The target was the competence protein ComFB.

Target sequence: MEVILVNKMEEVVKQMAEKMLPESGVCSCPRCLLDVLALALNSLPPKYVVTNIGNAVTNVDLDSSQWKANVTMAICNAINVVKSRPRHS

Starting minibinder sequence: SAMDEIARDILEEMAANGDRTVERARREGRSPAEVERLRRRGEEQVRRHPRLFSEAFRRVRAN

Computed backbone of the complex, before any changes:
């Protein structure tokens, strides 16, 4: 049985950003998407866990409402930064 | 809007969590003063966040 180290905050941020980005007006290119995710993740505390490869992520959405609010705000801030200074290649 | 729905869901969850905390404290026989402090904290949480969401979403949409 193989185990891996993952940052559960990555999955939370990715899921929330997928809902928010279409309405935000930020460029949808891969660079802008990854820039938003990176900026948001770097502003949030990481949540590293050890899990089994192939397991369903059954507890990734057990965050409190305060954590969801913090993630939403981080994504908004990241969107504003990327919209102001896009790095299209 | 998806962003408005996200904020609404978070706020409803905050309010529900606040209510559960107060109810648990009453059930456990906590003093009325302690229950009132918990109630006030829950109300402040719910009151503070709508402005934060509104301002953040406004900036995103205007940028």
């Amino acid at each position: 049985m193989e185990v891996i180290l993952v940052n559960k905050m990555e999955e939370v941020v990715k899921q929330m950003a997928e809902k928010m980005l279409p309405e935000s007006g930020v460029c949808s290119c891969p660079r802008c998407l990854l820039d938003v995710l990176a900026l948001a993740l770097n502003s949030l505390p990481p949540k590293y866990v050890v899990t089994n490869i192939g397991n369903a992520v059954t507890n990734v959405d057990l965050d409190s409402s305060q954590w969801k609010a913090n993630v939403t705000m981080a994504i908004c801030n990241a969107i504003n930064v990327v919209k102001s200074r896009p790095r299209h290649s | 809007s998806a962003m408005d729905e996200i904020a609404r869901d978070i706020l409803e969850e905050m309010a529900a969590n606040g209510d559960r905390t107060v109810e648990r404290a009453r059930r456990e026989g906590r003093s009325p003063a302690e229950v009132e402090r918990l109630r006030r904290r829950g109300e402040e949480q719910v009151r503070r966040h709508p402005r934060l969401f509104s301002e953040a979403f406004r900036r995103v949409r205007a940028n």

All structures and effects on binding described here were computed predictions, not laboratory measurements.

## Variant 1: A7→G/D9→E

The A7→G/D9→E pair was flagged for a large predicted loss of affinity. Neither residue, both in the binder's first helix, had been in steady contact with the target, yet the variant could not be placed reliably. The contacts offered no explanation, and the starting design remained the incumbent.

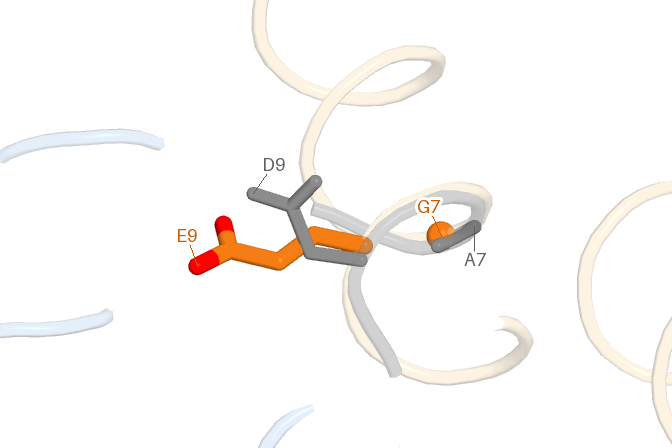
A7→G/D9→E, with old side chains in gray and new ones in orange; target residues, blue in close-ups, were too distant to draw. In every panel, a dashed line is a polar contact in that particular model; the description keeps to bonds found in a majority of the models.

## Variant 2: A7→G

Modeled alone, A7→G appeared to impair binding and was dropped. Neither side chain steadily touched the target. Elsewhere, binder L52 gained contact with target M73, while binder I10 and F53 lost target S65 and T72, respectively. Glycine's flexibility may have shifted the helices in this sequence background.

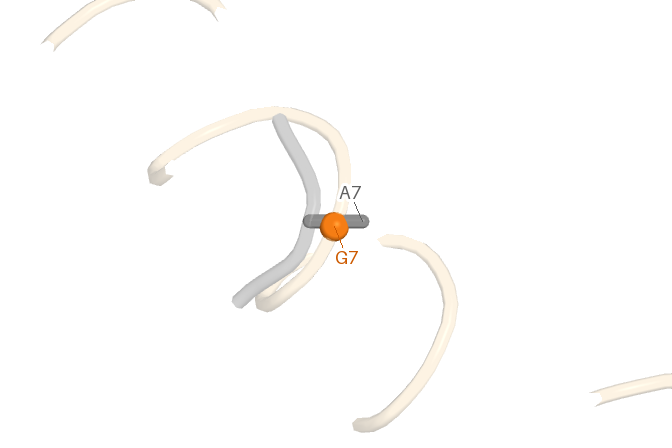
A7→G, with no target residue near enough to draw.

## Variant 3: E13→I

After E13→I, the binder was predicted to bind far more loosely, and the incumbent stayed. In the first helix, E13 had rested against target S65 and formed a salt bridge with target K68. Isoleucine gave no dependable complex, plausibly because a nonpolar side chain cannot pair with lysine's charge.

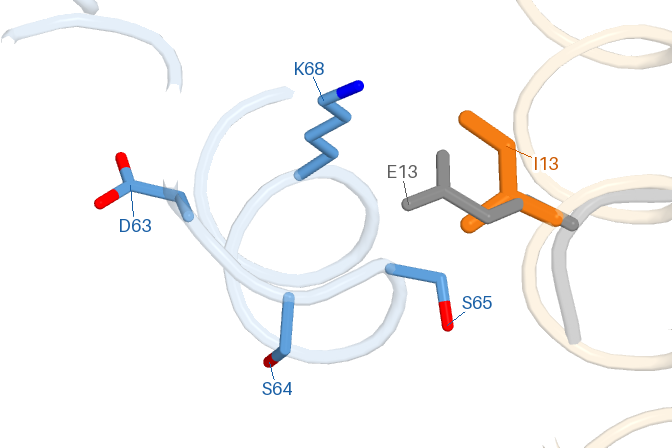
E13→I overlaid on the earlier pose, beside target D63, S64, S65 and K68.

## Variant 4: R59→I

In the R59→I variant, computed binding was far weaker than in the incumbent, so arginine was kept. R59, in the second helix, had only grazed target N77 and N80. Such slight contacts did not explain why the variant lacked a credible binding position.

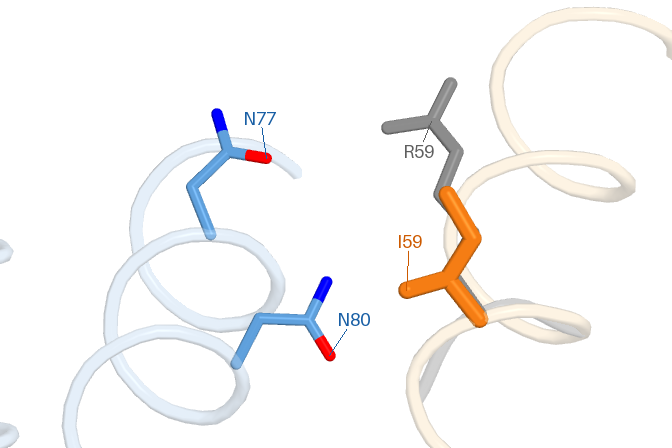
R59→I near target N77 and N80.

## Variant 5: A2→I

The prediction flagged A2→I for a loss of affinity, and it was discarded. At the start of the first helix, the backbone of A2 had hydrogen-bonded to target E23. With isoleucine the placement became uncertain, perhaps because a bulky, branched side chain suited this polar edge poorly.

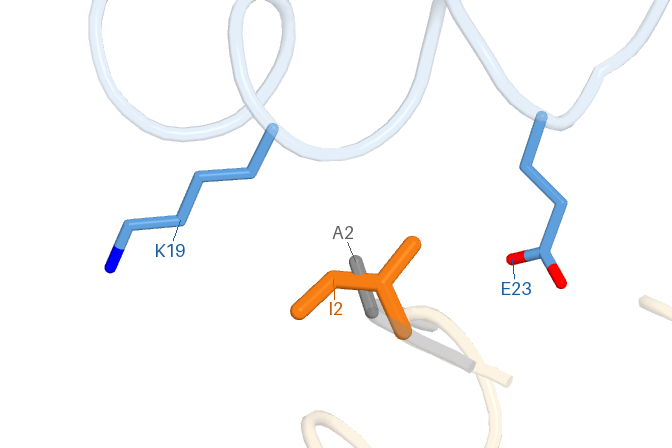
A2→I near target K19 and E23.

## Variant 6: M14→L/L52→F

The next model carried M14→L/L52→F, which appeared to impair binding severely. Binder M14 had lain against target S65 and Q66, while L52, in the binder's second helix, had brushed target M73. No reliable complex emerged and the pair was rejected, with the effects of branching at 14 and added bulk at 52 left unseparated.

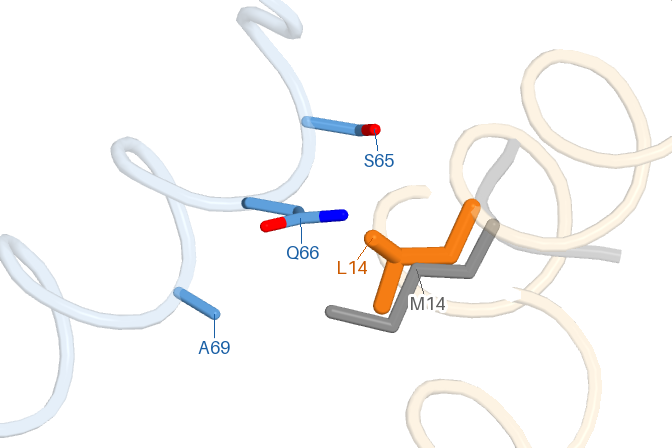
M14→L beside target S65, Q66 and A69.

## Variant 7: D4→E

After D4→E, the binder was expected to bind more tightly, and this variant became the incumbent. D4, in the first helix, had made no steady contact; the longer glutamate approached target E23, a normally unfavorable meeting of like charges. Binder N63 also lost its hydrogen bond to target S84. New packing of binder M3 against target S24, and binder I6 against target M20, may have outweighed these costs.

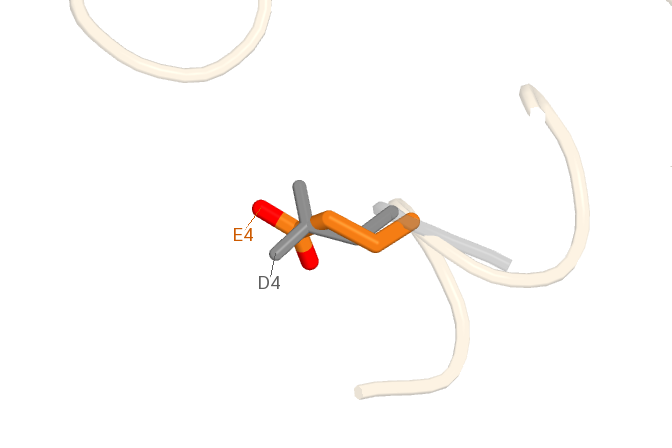
D4→E, with no target residue within drawing range.

## Variant 8: A2→S

In the A2→S variant, predicted binding was about as strong as in the incumbent, which stayed. Serine kept the backbone hydrogen bond to target E23 and added one from its side chain, while binder M3 lost contact with target S24. Competition from water may have left the new bond with little net value.

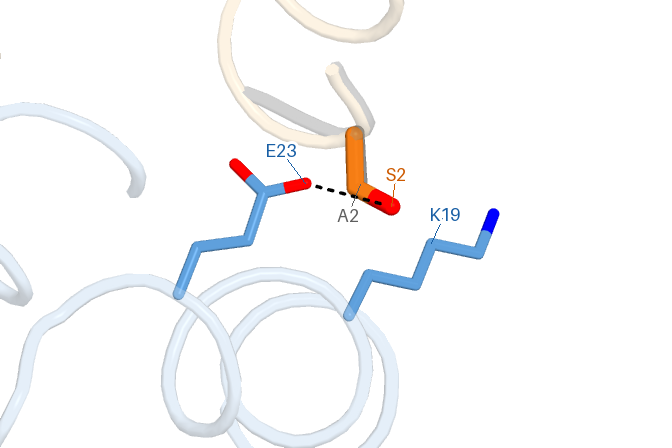
A2→S near target K19 and E23.

## Variant 9: I10→M/F57→V

A large predicted affinity loss was flagged for I10→M/F57→V, and neither substitution was kept. Binder I10 had packed against target K68 and A69, and binder F57 against target T72 and C76. The variant had no trustworthy placement. Altering a hydrophobic contact on each helix probably spoiled the fit, although either change might have sufficed.

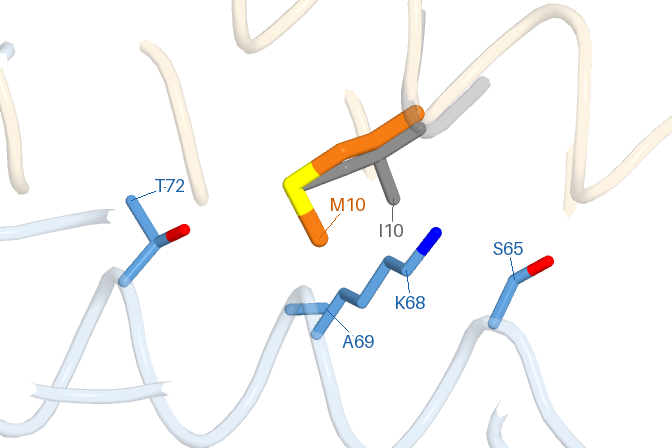
I10→M overlaid on the earlier pose, beside target S65, K68, A69 and T72.

## Variant 10: M14→Q

When M14→Q was modeled, it appeared to weaken binding greatly, so methionine stayed. In the incumbent, M14 had leaned on target S65; with glutamine, no convincing complex formed. The side chains are similar in length, which suggested that methionine's nonpolar character mattered even beside a polar target residue.

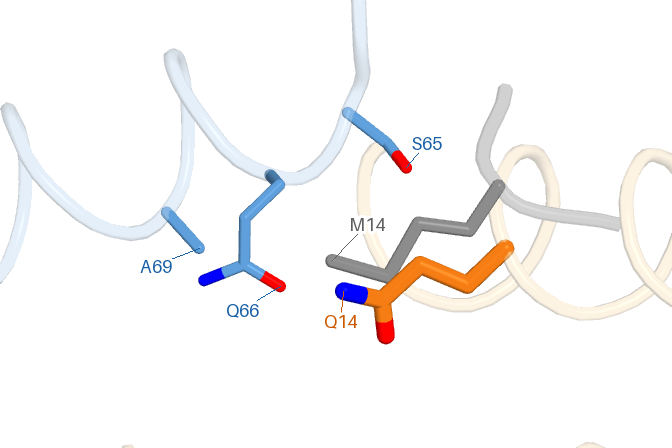
M14→Q beside target S65, Q66 and A69.

## Variant 11: A7→G/P50→A

After A7→G/P50→A, the binder was predicted to bind more tightly, and both substitutions joined D4→E in the incumbent. Neither position steadily contacted the target before or after. Binder N17 gained a hydrogen bond to target S65, and binder E4 no longer lay close to target E23, although binder M3 and I6 lost target S24 and M20, respectively.

Replacing proline may have regularized the second helix. Because A7→G had fared worse alone, P50→A was the likelier contributor, but it was never isolated, and the background now included E4.

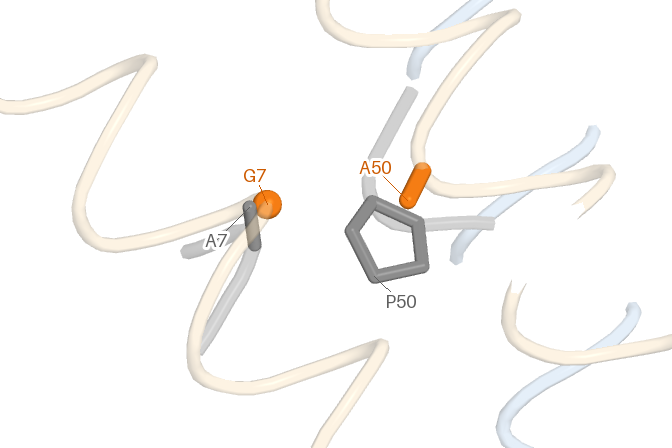
A7→G/P50→A, with no target residue close enough to appear.

## Variant 12: I10→S/F57→Q

In the I10→S/F57→Q variant, modeled binding was far weaker than in the incumbent, and the pair was dropped. Binder I10 had covered target S65, K68 and A69, and binder F57 had met target T72 and C76. The polar replacements yielded no reliable arrangement, consistent with a need for hydrophobic surface at one or both positions.

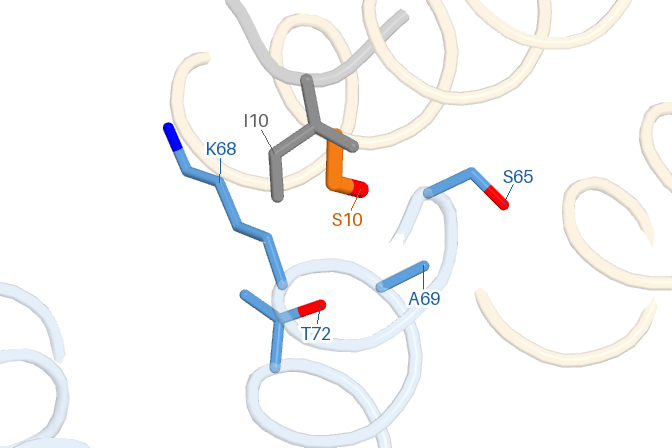
I10→S beside target S65, K68, A69 and T72.

## Variant 13: I10→F

I10→F was flagged for a steep fall in predicted affinity, and isoleucine was retained. Its packing against target S65, K68 and A69 gave way to an uncertain placement of the whole binder. Hydrophobicity alone seemed insufficient: the aromatic ring was probably too large or poorly shaped for the site.

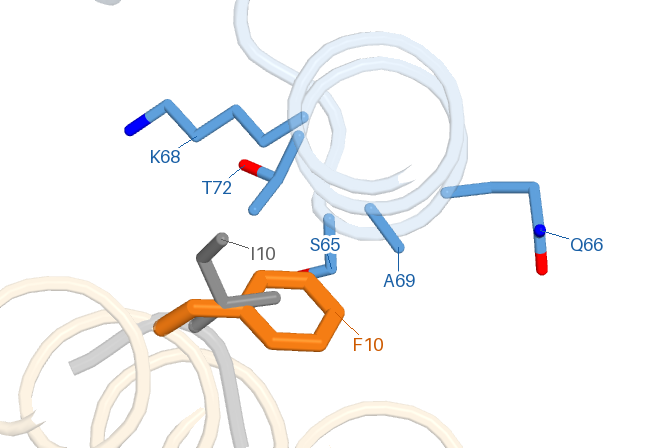
I10→F among target S65, Q66, K68, A69 and T72.

## Variant 14: I6→W

The substitution modeled here, I6→W, appeared to impair binding and was not adopted. Tryptophan preserved this first-helix position's contacts with target M16 and K19 and added a hydrogen bond to target T72. The contacts therefore did not explain the loss, though accommodating the large ring may have carried a cost.

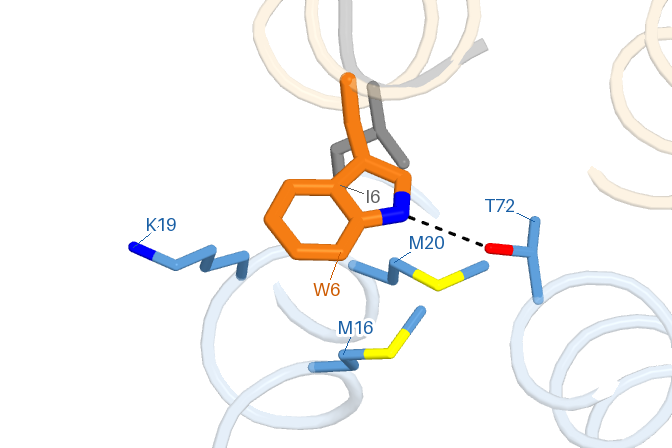
I6→W among target M16, K19, M20 and T72.

## Variant 15: M3→I

After M3→I, the binder was expected to bind much as before, and the incumbent stood. Isoleucine touched target M20, as methionine had, and also reached target S24, while binder I10 lost target S65. This end of the first helix seemed to accept either hydrophobic shape.

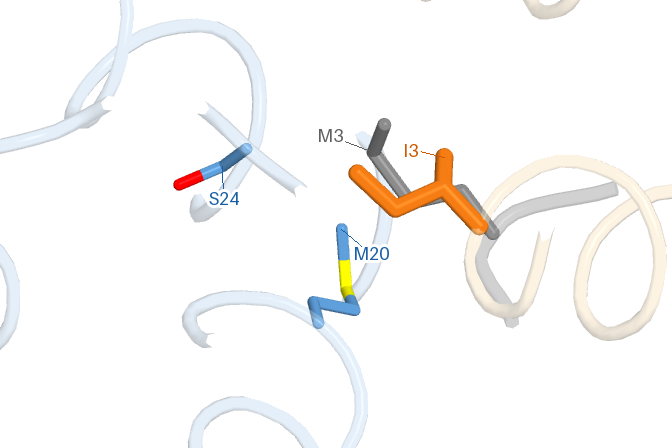
M3→I beside target M20 and S24.

## Variant 16: E13→D

In the E13→D variant, computed binding roughly matched that of the incumbent, which was retained. The shorter aspartate gave up packing against target S65 but preserved the salt bridge to target K68. Set beside E13→I, this suggested that charge mattered more than reach.

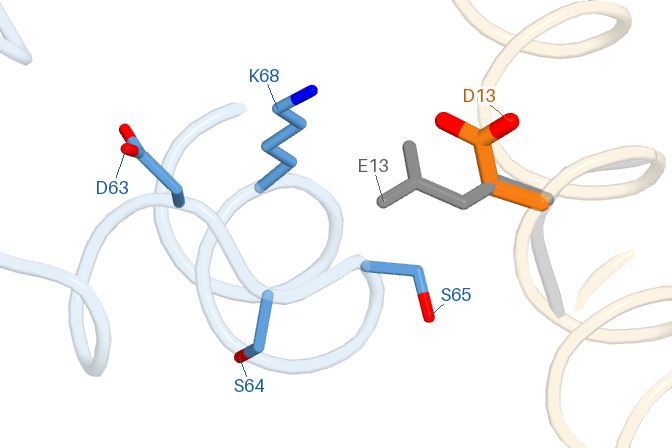
E13→D beside target D63, S64, S65 and K68.

## Variant 17: E13→Q/M14→N

The prediction flagged E13→Q/M14→N for a large affinity loss, and the pair was rejected. Binder Q13 touched and hydrogen-bonded to target K68, without a salt bridge. Binder N14 did likewise with target S65 but lacked methionine's contact with target Q66.

Elsewhere, binder S1 and I6 gained contacts with target E23 and M20, while binder N17 and L52 lost theirs with target S65 and M73. Neutral hydrogen bonds apparently could not replace the charge, the nonpolar packing, or both.

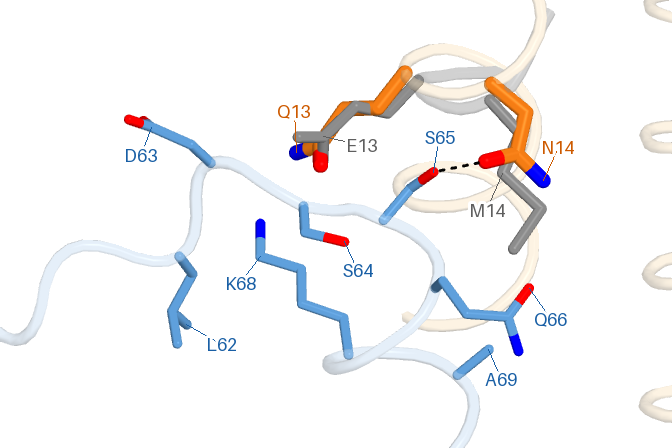
E13→Q/M14→N with target L62, D63, S64, S65, Q66, K68 and A69.

## Variant 18: I10→W/M14→L

As modeled, I10→W/M14→L appeared to impair binding severely, leaving the incumbent in place. Binder I10 and M14 had together covered target S65, Q66, K68 and A69, whereas the variant could not be positioned with confidence. Crowding by tryptophan would agree with I10→F, but leucine's share remained unknown.

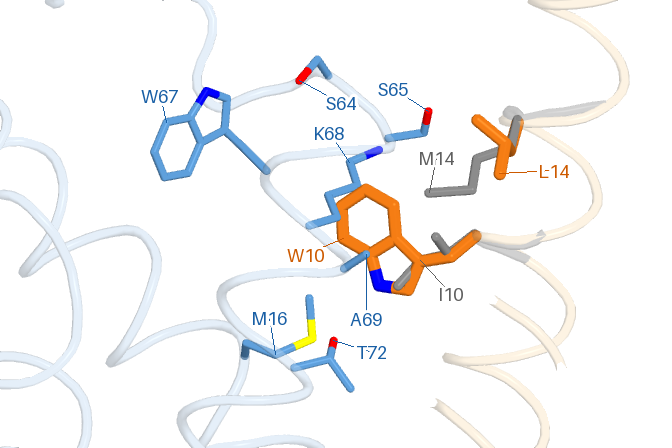
I10→W/M14→L overlaid on the earlier pose, with target M16, S64, S65, W67, K68, A69 and T72.

## The resulting design

The best design was variant 11, which carried D4→E/A7→G/P50→A and was predicted to bind far better than the starting design.

Final sequence: SAMEEIGRDILEEMAANGDRTVERARREGRSPAEVERLRRRGEEQVRRHARLFSEAFRRVRAN

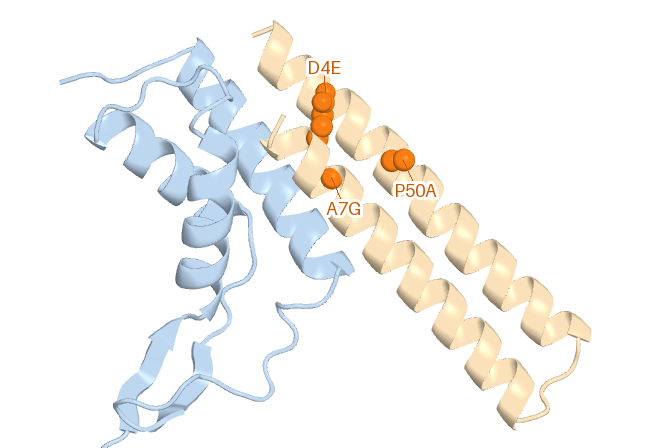
The final complex, with the target pale blue, the binder pale orange and the substituted side chains as orange spheres.

The predictions favored a hydrophobic face spanning both binder helices. On the first, M3 and I6 covered target M16, K19 and M20, while binder I10 and M14 met target S65, Q66, K68 and A69. On the second, L52, F53, A56, F57 and V60 lay along target A69, T72, M73, C76 and I79, although none of these binder positions was varied alone. Hydrogen bonds bordered this face, from binder A2 to target E23, binder N17 to target S65, binder Q45 and H49 to target Q66, and binder N63 to target N80 and K83.

Among the binder side chains tried, the predictions preferred a small residue at 2, methionine or isoleucine at 3, isoleucine at 6 and 10, an acid at 13, methionine at 14 and arginine at 59. They disfavored aromatic bulk at 6 or 10, loss of the charge facing target K68, and polar replacements within the hydrophobic face. The predicted gains came from leaving that face intact and adjusting positions outside it.